Scientist: The target is PqqD, the pyrroloquinoline quinone biosynthesis peptide chaperone from Roseobacteraceae: MSADGQPQRLIVTGDMALALPRHVQLRYNKPREMWLLLAPERVLTPDPIAVVVLEKCDGAKSLHDIAVELSETYAAPVERIEADVIDMMQDLADKGFLTRTEAP

The starting design is a 75-residue minibinder: SDEIERLISELKPETIRNQFEFIYEIAKENPGISENGLIKLFEALVIPDGPLYSPEDMAKAKKIFAKILKILFGQ

Predicted complex (target, then binder):
Amino acid sequence: MSADGQPQRLIVTGDMALALPRHVQLRYNKPREMWLLLAPERVLTPDPIAVVVLEKCDGAKSLHDIAVELSETYAAPVERIEADVIDMMQDLADKGFLTRTEAP
Amino acid sequence: SDEIERLISELKPETIRNQFEFIYEIAKENPGISENGLIKLFEALVIPDGPLYSPEDMAKAKKIFAKILKILFGQ
């Protein structure tokens, strides 16, 4: 908690490994052909690109490593992909759908 | 659980039944999910398709969903 009582914001960086918190699930809904990010009180419909990243967020692989993998698939500069990945993950972290692990 | 499965089987459109089965599976797998969480799922997965169904089928879906919530969370 910060000095003013506000929760501290997780600032996402490329050297972090992230995972879904224990009570958050990523689920596919076949009838609507869409992904859902589920929490006890909330439902989010993440972008398809964010889903690709989240499926790689295993709590051990850094966001930089994920960006390297994606650059090999999509023939794009790692730096650009990493910046986009960080922005997407920052948004989800701000909404409470991601947690940092201690593994680099 | 037998009663919830029976209620779901009373829904005529297969697509509505499939969504109810999905929602019920989530409730079974996630004991910590709240009544509000399930309502938000219904609002995300069933309500937007309302124009595709008869008013009667949608009214029945809403009534059956309310019964399911009562079984899971009610008195």
């Amino acid at each position: 908690m910060s000095a003013d009582g506000q929760p501290q914001r997780l600032i996402v960086t490329g050297d972090m490994a992230l995972a879904l918190p224990r009570h958050v699930q990523l689920r596919y809904n076949k009838p609507r052909e869409m992904w859902l990010l589920l929490a006890p009180e909330r439902v989010l419909t993440p972008d398809p690109i964010a889903v690709v990243v989240l499926e790689k967020c295993d709590g051990a692989k850094s966001l930089h490593d994920i960006a390297v993998e994606l650059s090999e698939t999509y023939a794009a500069p790692v730096e650009r992909i990493e910046a986009d990945v960080i922005d997407m993950m920052q948004d989800l972290a701000d909404k409470g759908f991601l947690t940092r692990t201690e593994a680099p | 659980s037998d009663e919830i499965e029976r209620l779901i089987s009373e829904l005529k459109p297969e697509t509505i039944r499939n969504q109810f089965e999905f929602i019920y599976e989530i409730a079974k797998e996630n004991p910590g999910i709240s009544e509000n969480g399930l309502i938000k799922l219904f609002e995300a997965l069933v309500i937007p398709d309302g124009p595709l169904y008869s008013p009667e089928d949608m009214a029945k879906a809403k009534k059956i969903f309310a019964k399911i919530l009562k079984i899971l969370f009610g008195q």

Where does it sit?

Colleague: Its second and third helices lie against the target's strands, covering hydrophobic L36, L38 and V43, with polar contacts to Q25, R27, N29, R32 and the P40–E41 loop. Every structure and binding effect here comes from computation, not measurement.

Scientist: The first mutant is K40Q, in binder helix 3, where the lysine only grazes target E41 and V43. What happens?

Colleague: It is predicted to bind better, and is kept. Glutamine hydrogen-bonds to the backbone of both residues and rests against target R42 and V43. Its amide, both donor and acceptor, probably suits this exposed backbone.

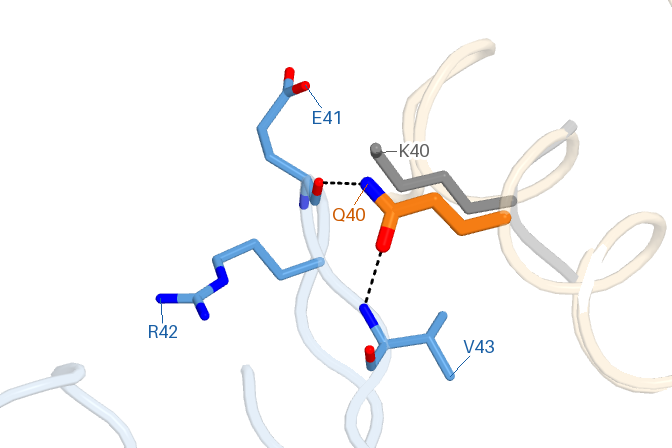
K40Q beside target E41, R42 and V43, with the old side chain gray, the new one orange and target residues blue. Throughout, dashed lines are the polar contacts of just the one model drawn; only those that persist from model to model count as bonds in the text.

Scientist: Further along that helix, D49 forms a salt bridge with target R32. What about D49M?

Colleague: Predicted binding is worse, so aspartate stays. Methionine lies against R32 but cannot pair with its charge, and its contact apparently fails to make up the difference.

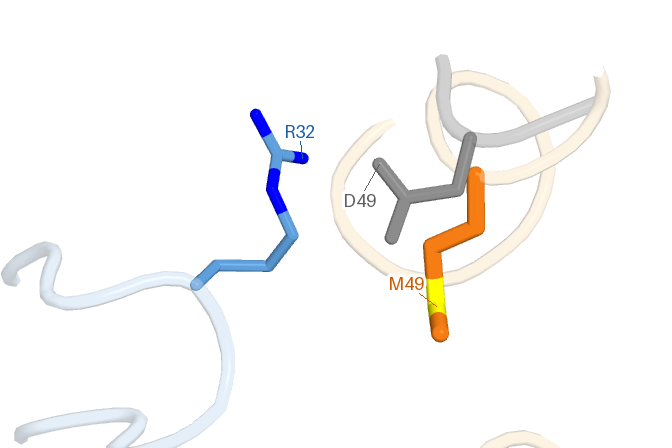
D49M with target R32.

Scientist: The binder's neighbouring P48 also leans on that arginine. How does P48W fare?

Colleague: The mutant is predicted to bind worse. Tryptophan hardly reaches R32, and binder L45 loses its contact there, although other contacts appear. The bulky ring may unsettle the local packing.

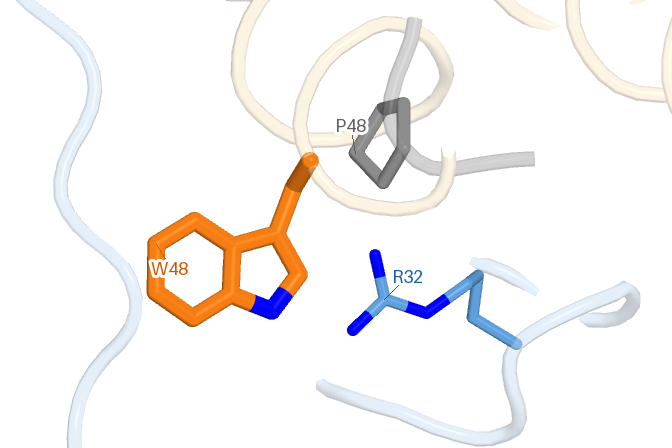
P48W with target R32.

Scientist: Binder Q40 now holds the backbone of target E41 and V43. And Q40N?

Colleague: That is expected to bind worse, so glutamine remains. Asparagine touches V43 but makes neither hydrogen bond. It carries the same amide on a chain one carbon shorter, which suggests that reach matters.

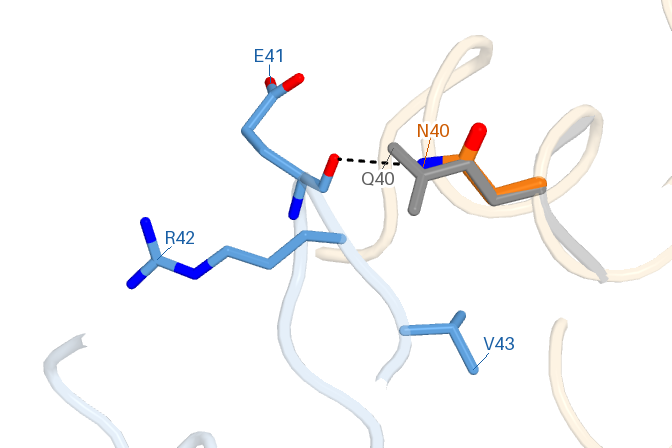
Q40N beside target E41, R42 and V43.

Scientist: L41, in binder helix 3, sits against target V43. What does L41F do?

Colleague: It is predicted to bind far worse. The model cannot place this binder reliably, leaving no contacts to interpret. Possibly the ring is too large for the space leucine fills.

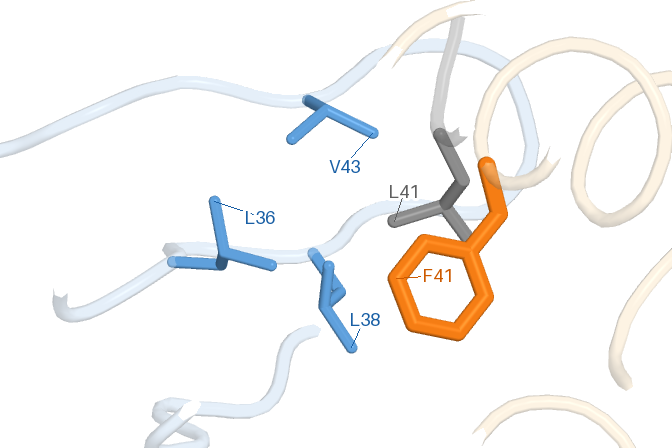
L41F with target L36, L38 and V43.

Scientist: In binder helix 2, E25 just brushes target R27. What about E25D?

Colleague: Predicted binding is about the same, and glutamate stays. Aspartate has no consistent contact with the target, but there was probably little to lose.

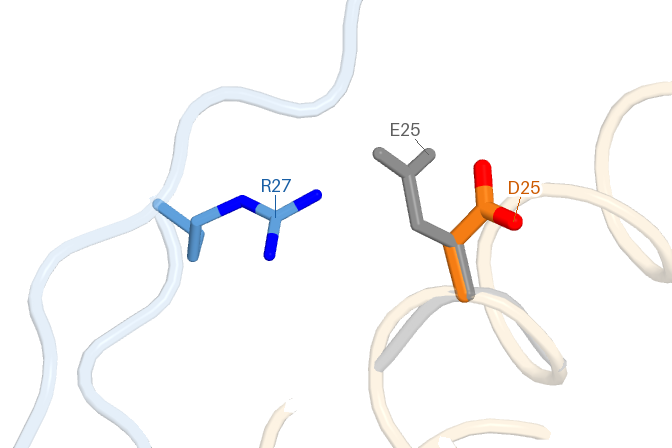
E25D with target R27.

Scientist: Binder loop residue N30 hydrogen-bonds to target Q25. How does N30M compare?

Colleague: This substitution is predicted to bind better, and joins K40Q in the best design so far. Methionine gives up the hydrogen bond and settles against target Q25, L38 and A39. Covering that largely nonpolar patch is likely worth more than a bond that water can also supply.

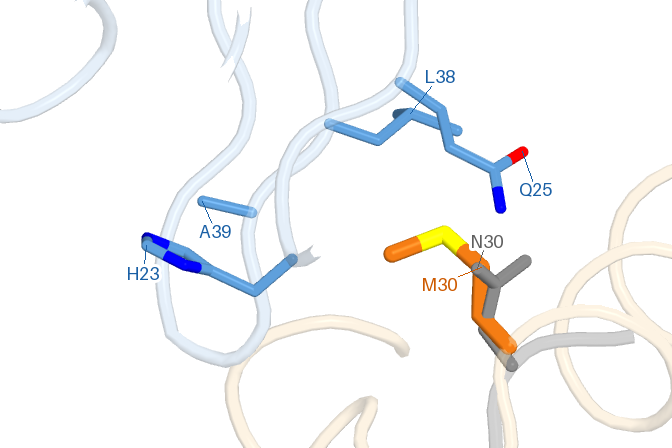
N30M with target H23, Q25, L38 and A39.

Scientist: A44, in binder helix 3, makes only a glancing contact with target R32. And A44I?

Colleague: The prediction is for better binding, so it is carried forward too. Isoleucine meets target M34, V43 and T45, while binder S34 gains packing against target E41. The larger, branched side chain seems to cover strand surface that alanine cannot reach.

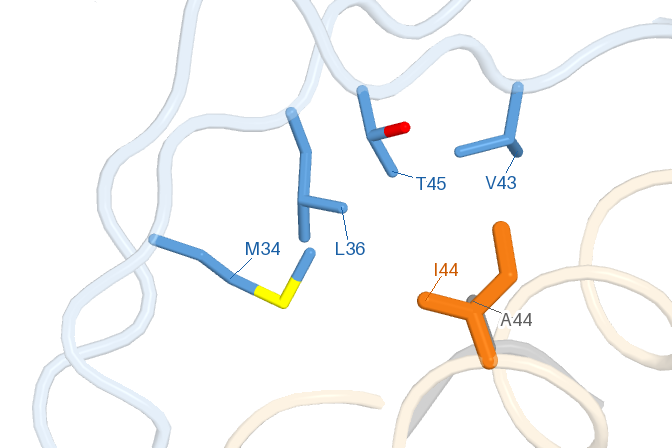
A44I with target M34, L36, V43 and T45.

Scientist: That binder serine, S34, sits in a loop. It hydrogen-bonds to target E41 and twice to the backbone of target P40, once through its own backbone. What does S34T change?

Colleague: Very little in predicted binding, so serine is retained. Threonine preserves those bonds and adds packing on P40, but its extra methyl group appears to contribute little.

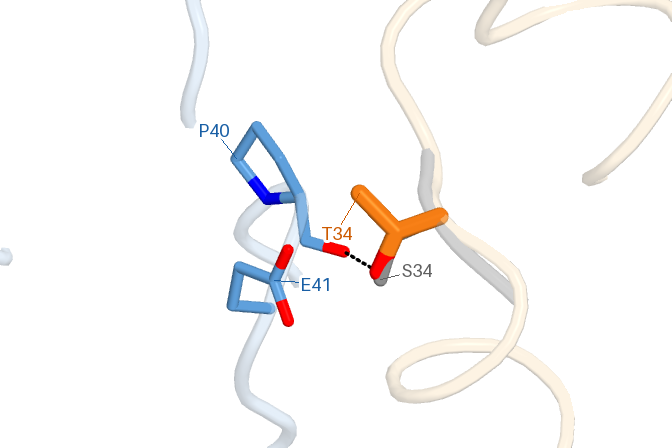
S34T beside target P40 and E41.

Scientist: And S34M, which puts a long nonpolar side chain where serine meets those same two residues?

Colleague: It too is predicted to bind about as well, and is not adopted. Methionine keeps the backbone-to-backbone bond and touches both residues, but the other hydrogen bonds go, as does binder M30's contact with target A39. The bond shared by all three variants may be what counts, or packing may offset the losses.

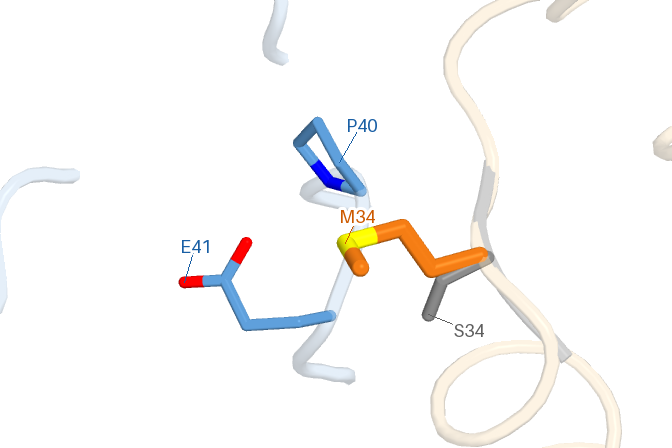
S34M beside target P40 and E41.

Scientist: Q19, in binder helix 2, hydrogen-bonds to target N29 and rests on P31. What happens with Q19R?

Colleague: Modelled binding is far worse. Arginine loses both contacts and lies against target R32, bringing two positive charges together. Repulsion and the missing hydrogen bond probably both contribute, though this mutant cannot separate them.

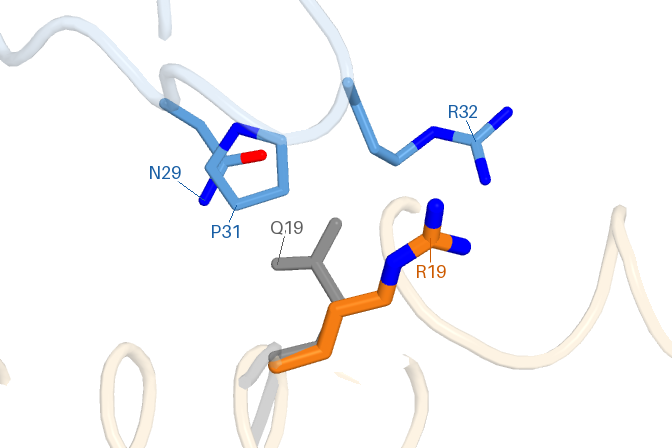
Q19R with target N29, P31 and R32.

Scientist: In the best design so far, N36 in helix 3 hydrogen-bonds to the backbone of target E41. How about N36D?

Colleague: The predictions show no real change, and asparagine stays. Aspartate loses that bond and puts a negative charge near E41. Both look unfavorable, so the contacts do not explain this result.

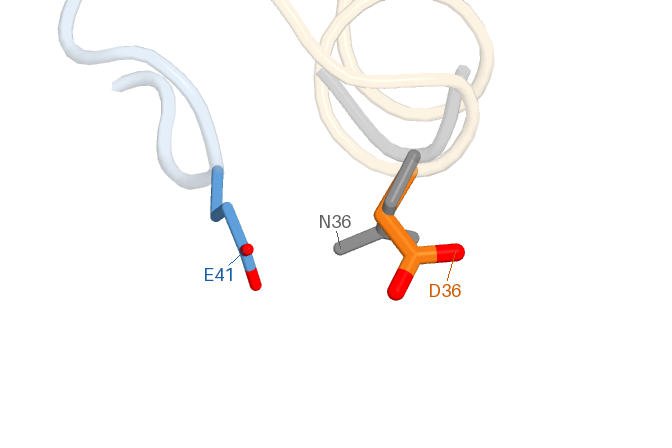
N36D with target E41.

Scientist: E29, in binder helix 2, pairs with the charge of target R27. And E29D?

Colleague: It is expected to bind similarly, so glutamate remains. Aspartate still forms the salt bridge, perhaps because the flexible arginine can meet either length of acid.

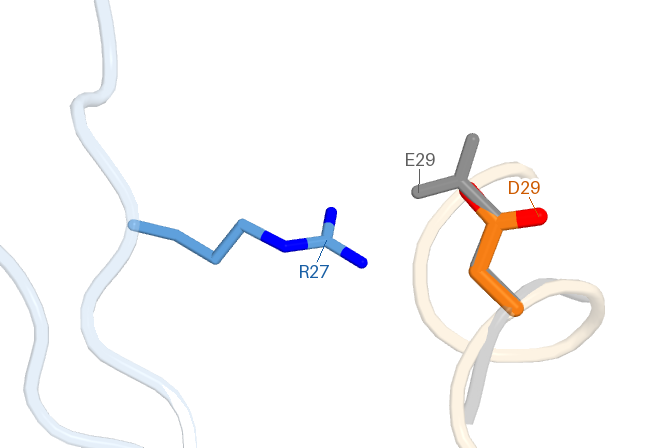
E29D with target R27.

Scientist: N18, in the same helix, scarcely meets target P31. What does N18G do?

Colleague: Predicted binding holds steady, and the substitution is left out. Glycine makes no lasting target contact, which fits a position at the margin of the interface.

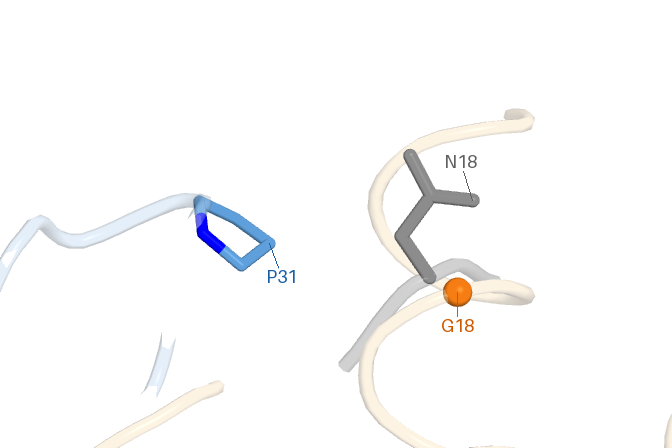
N18G with target P31.

Scientist: Binder L41 still touches target V43. How does L41F fare with M30 and I44 now in the binder?

Colleague: Again it is predicted to bind far worse. Phenylalanine does contact target L38 and V43, but binder S34, Q40 and I44 lose packing against target E41, V43 and T45, respectively. The ring plausibly acts as a wedge, loosening the surrounding interface.

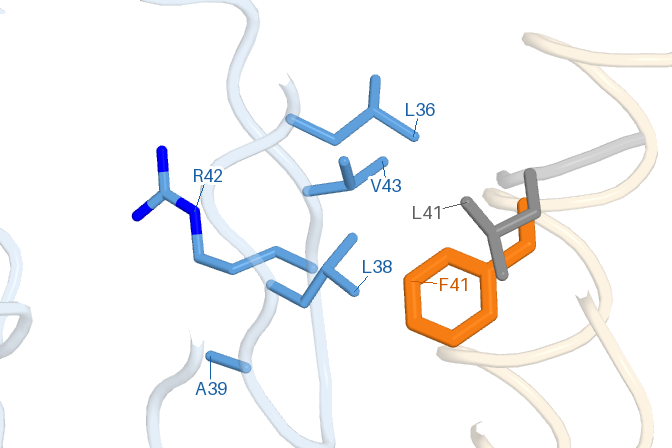
L41F with target L36, L38, A39, R42 and V43.

Scientist: Back at binder D49 and its salt bridge to target R32, what about D49Y?

Colleague: This mutant is predicted to bind about equally well, so aspartate stays. Tyrosine lies against R32, binder Q19 shifts its packing from target P31 to R32, and binder S34 and I44 each lose some packing. The salt bridge thus seems replaceable: an aromatic ring against arginine may compensate where methionine does not, although the two substitutions sit in different backgrounds.

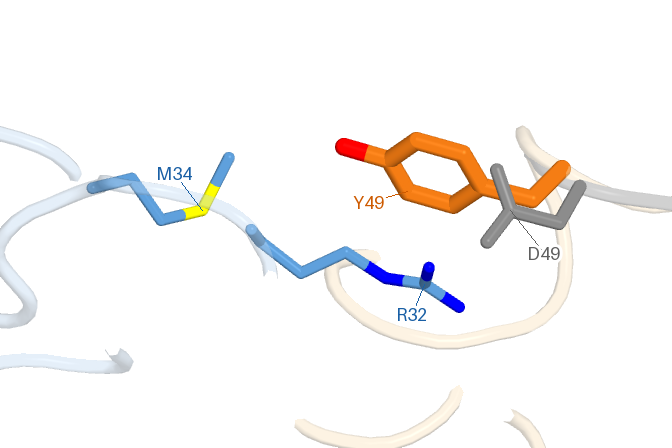
D49Y with target R32 and M34.

Scientist: Binder M30 covers target Q25, L38 and A39. How does M30F compare?

Colleague: The two are level in predicted binding, and methionine is kept. Phenylalanine covers the same residues and reaches target H23, while binder S34 loses packing on target E41. Either large hydrophobic side chain appears to serve this patch.

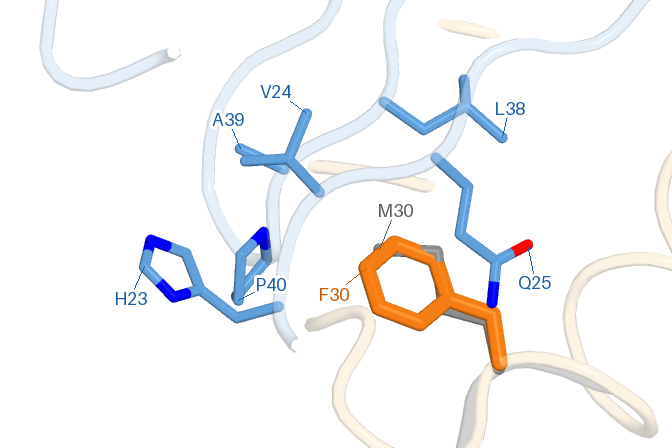
M30F with target H23, V24, Q25, L38, A39 and P40.

Scientist: Which design is best overall?

Colleague: The one carrying K40Q, N30M and A44I, which has a confidently modelled interface and is predicted to bind far better than the start: SDEIERLISELKPETIRNQFEFIYEIAKEMPGISENGLIQLFEILVIPDGPLYSPEDMAKAKKIFAKILKILFGQ

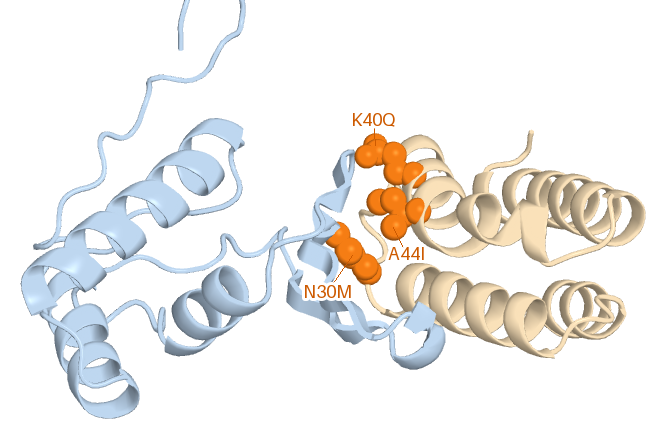
The final complex, with the target pale blue, the binder pale orange and the side chains changed by K40Q, N30M and A44I as orange spheres.

Scientist: So what does this target want from a binder?

Colleague: The predictions favor well-fitted hydrophobic cover of its strands. On the binder, that means methionine or phenylalanine at 30, isoleucine at 44 and leucine at 41, alongside F22, I26 and L45, which contact the target but are not varied here.

Around that core they favor glutamine at binder position 40, long enough to bond with the target's backbone, and glutamine at 19, facing target N29. Either acid at binder 29 suits target R27, and aspartate or tyrosine at binder 49 suits target R32. Binder position 34 holds target P40 through its backbone and accepts several side chains, while 18, 25 and 36 tolerate the substitutions tried.

They argue against phenylalanine at binder 41 and arginine at 19, near target R32, most strongly of all, and also against the shorter amide at 40, tryptophan at 48 and methionine at 49.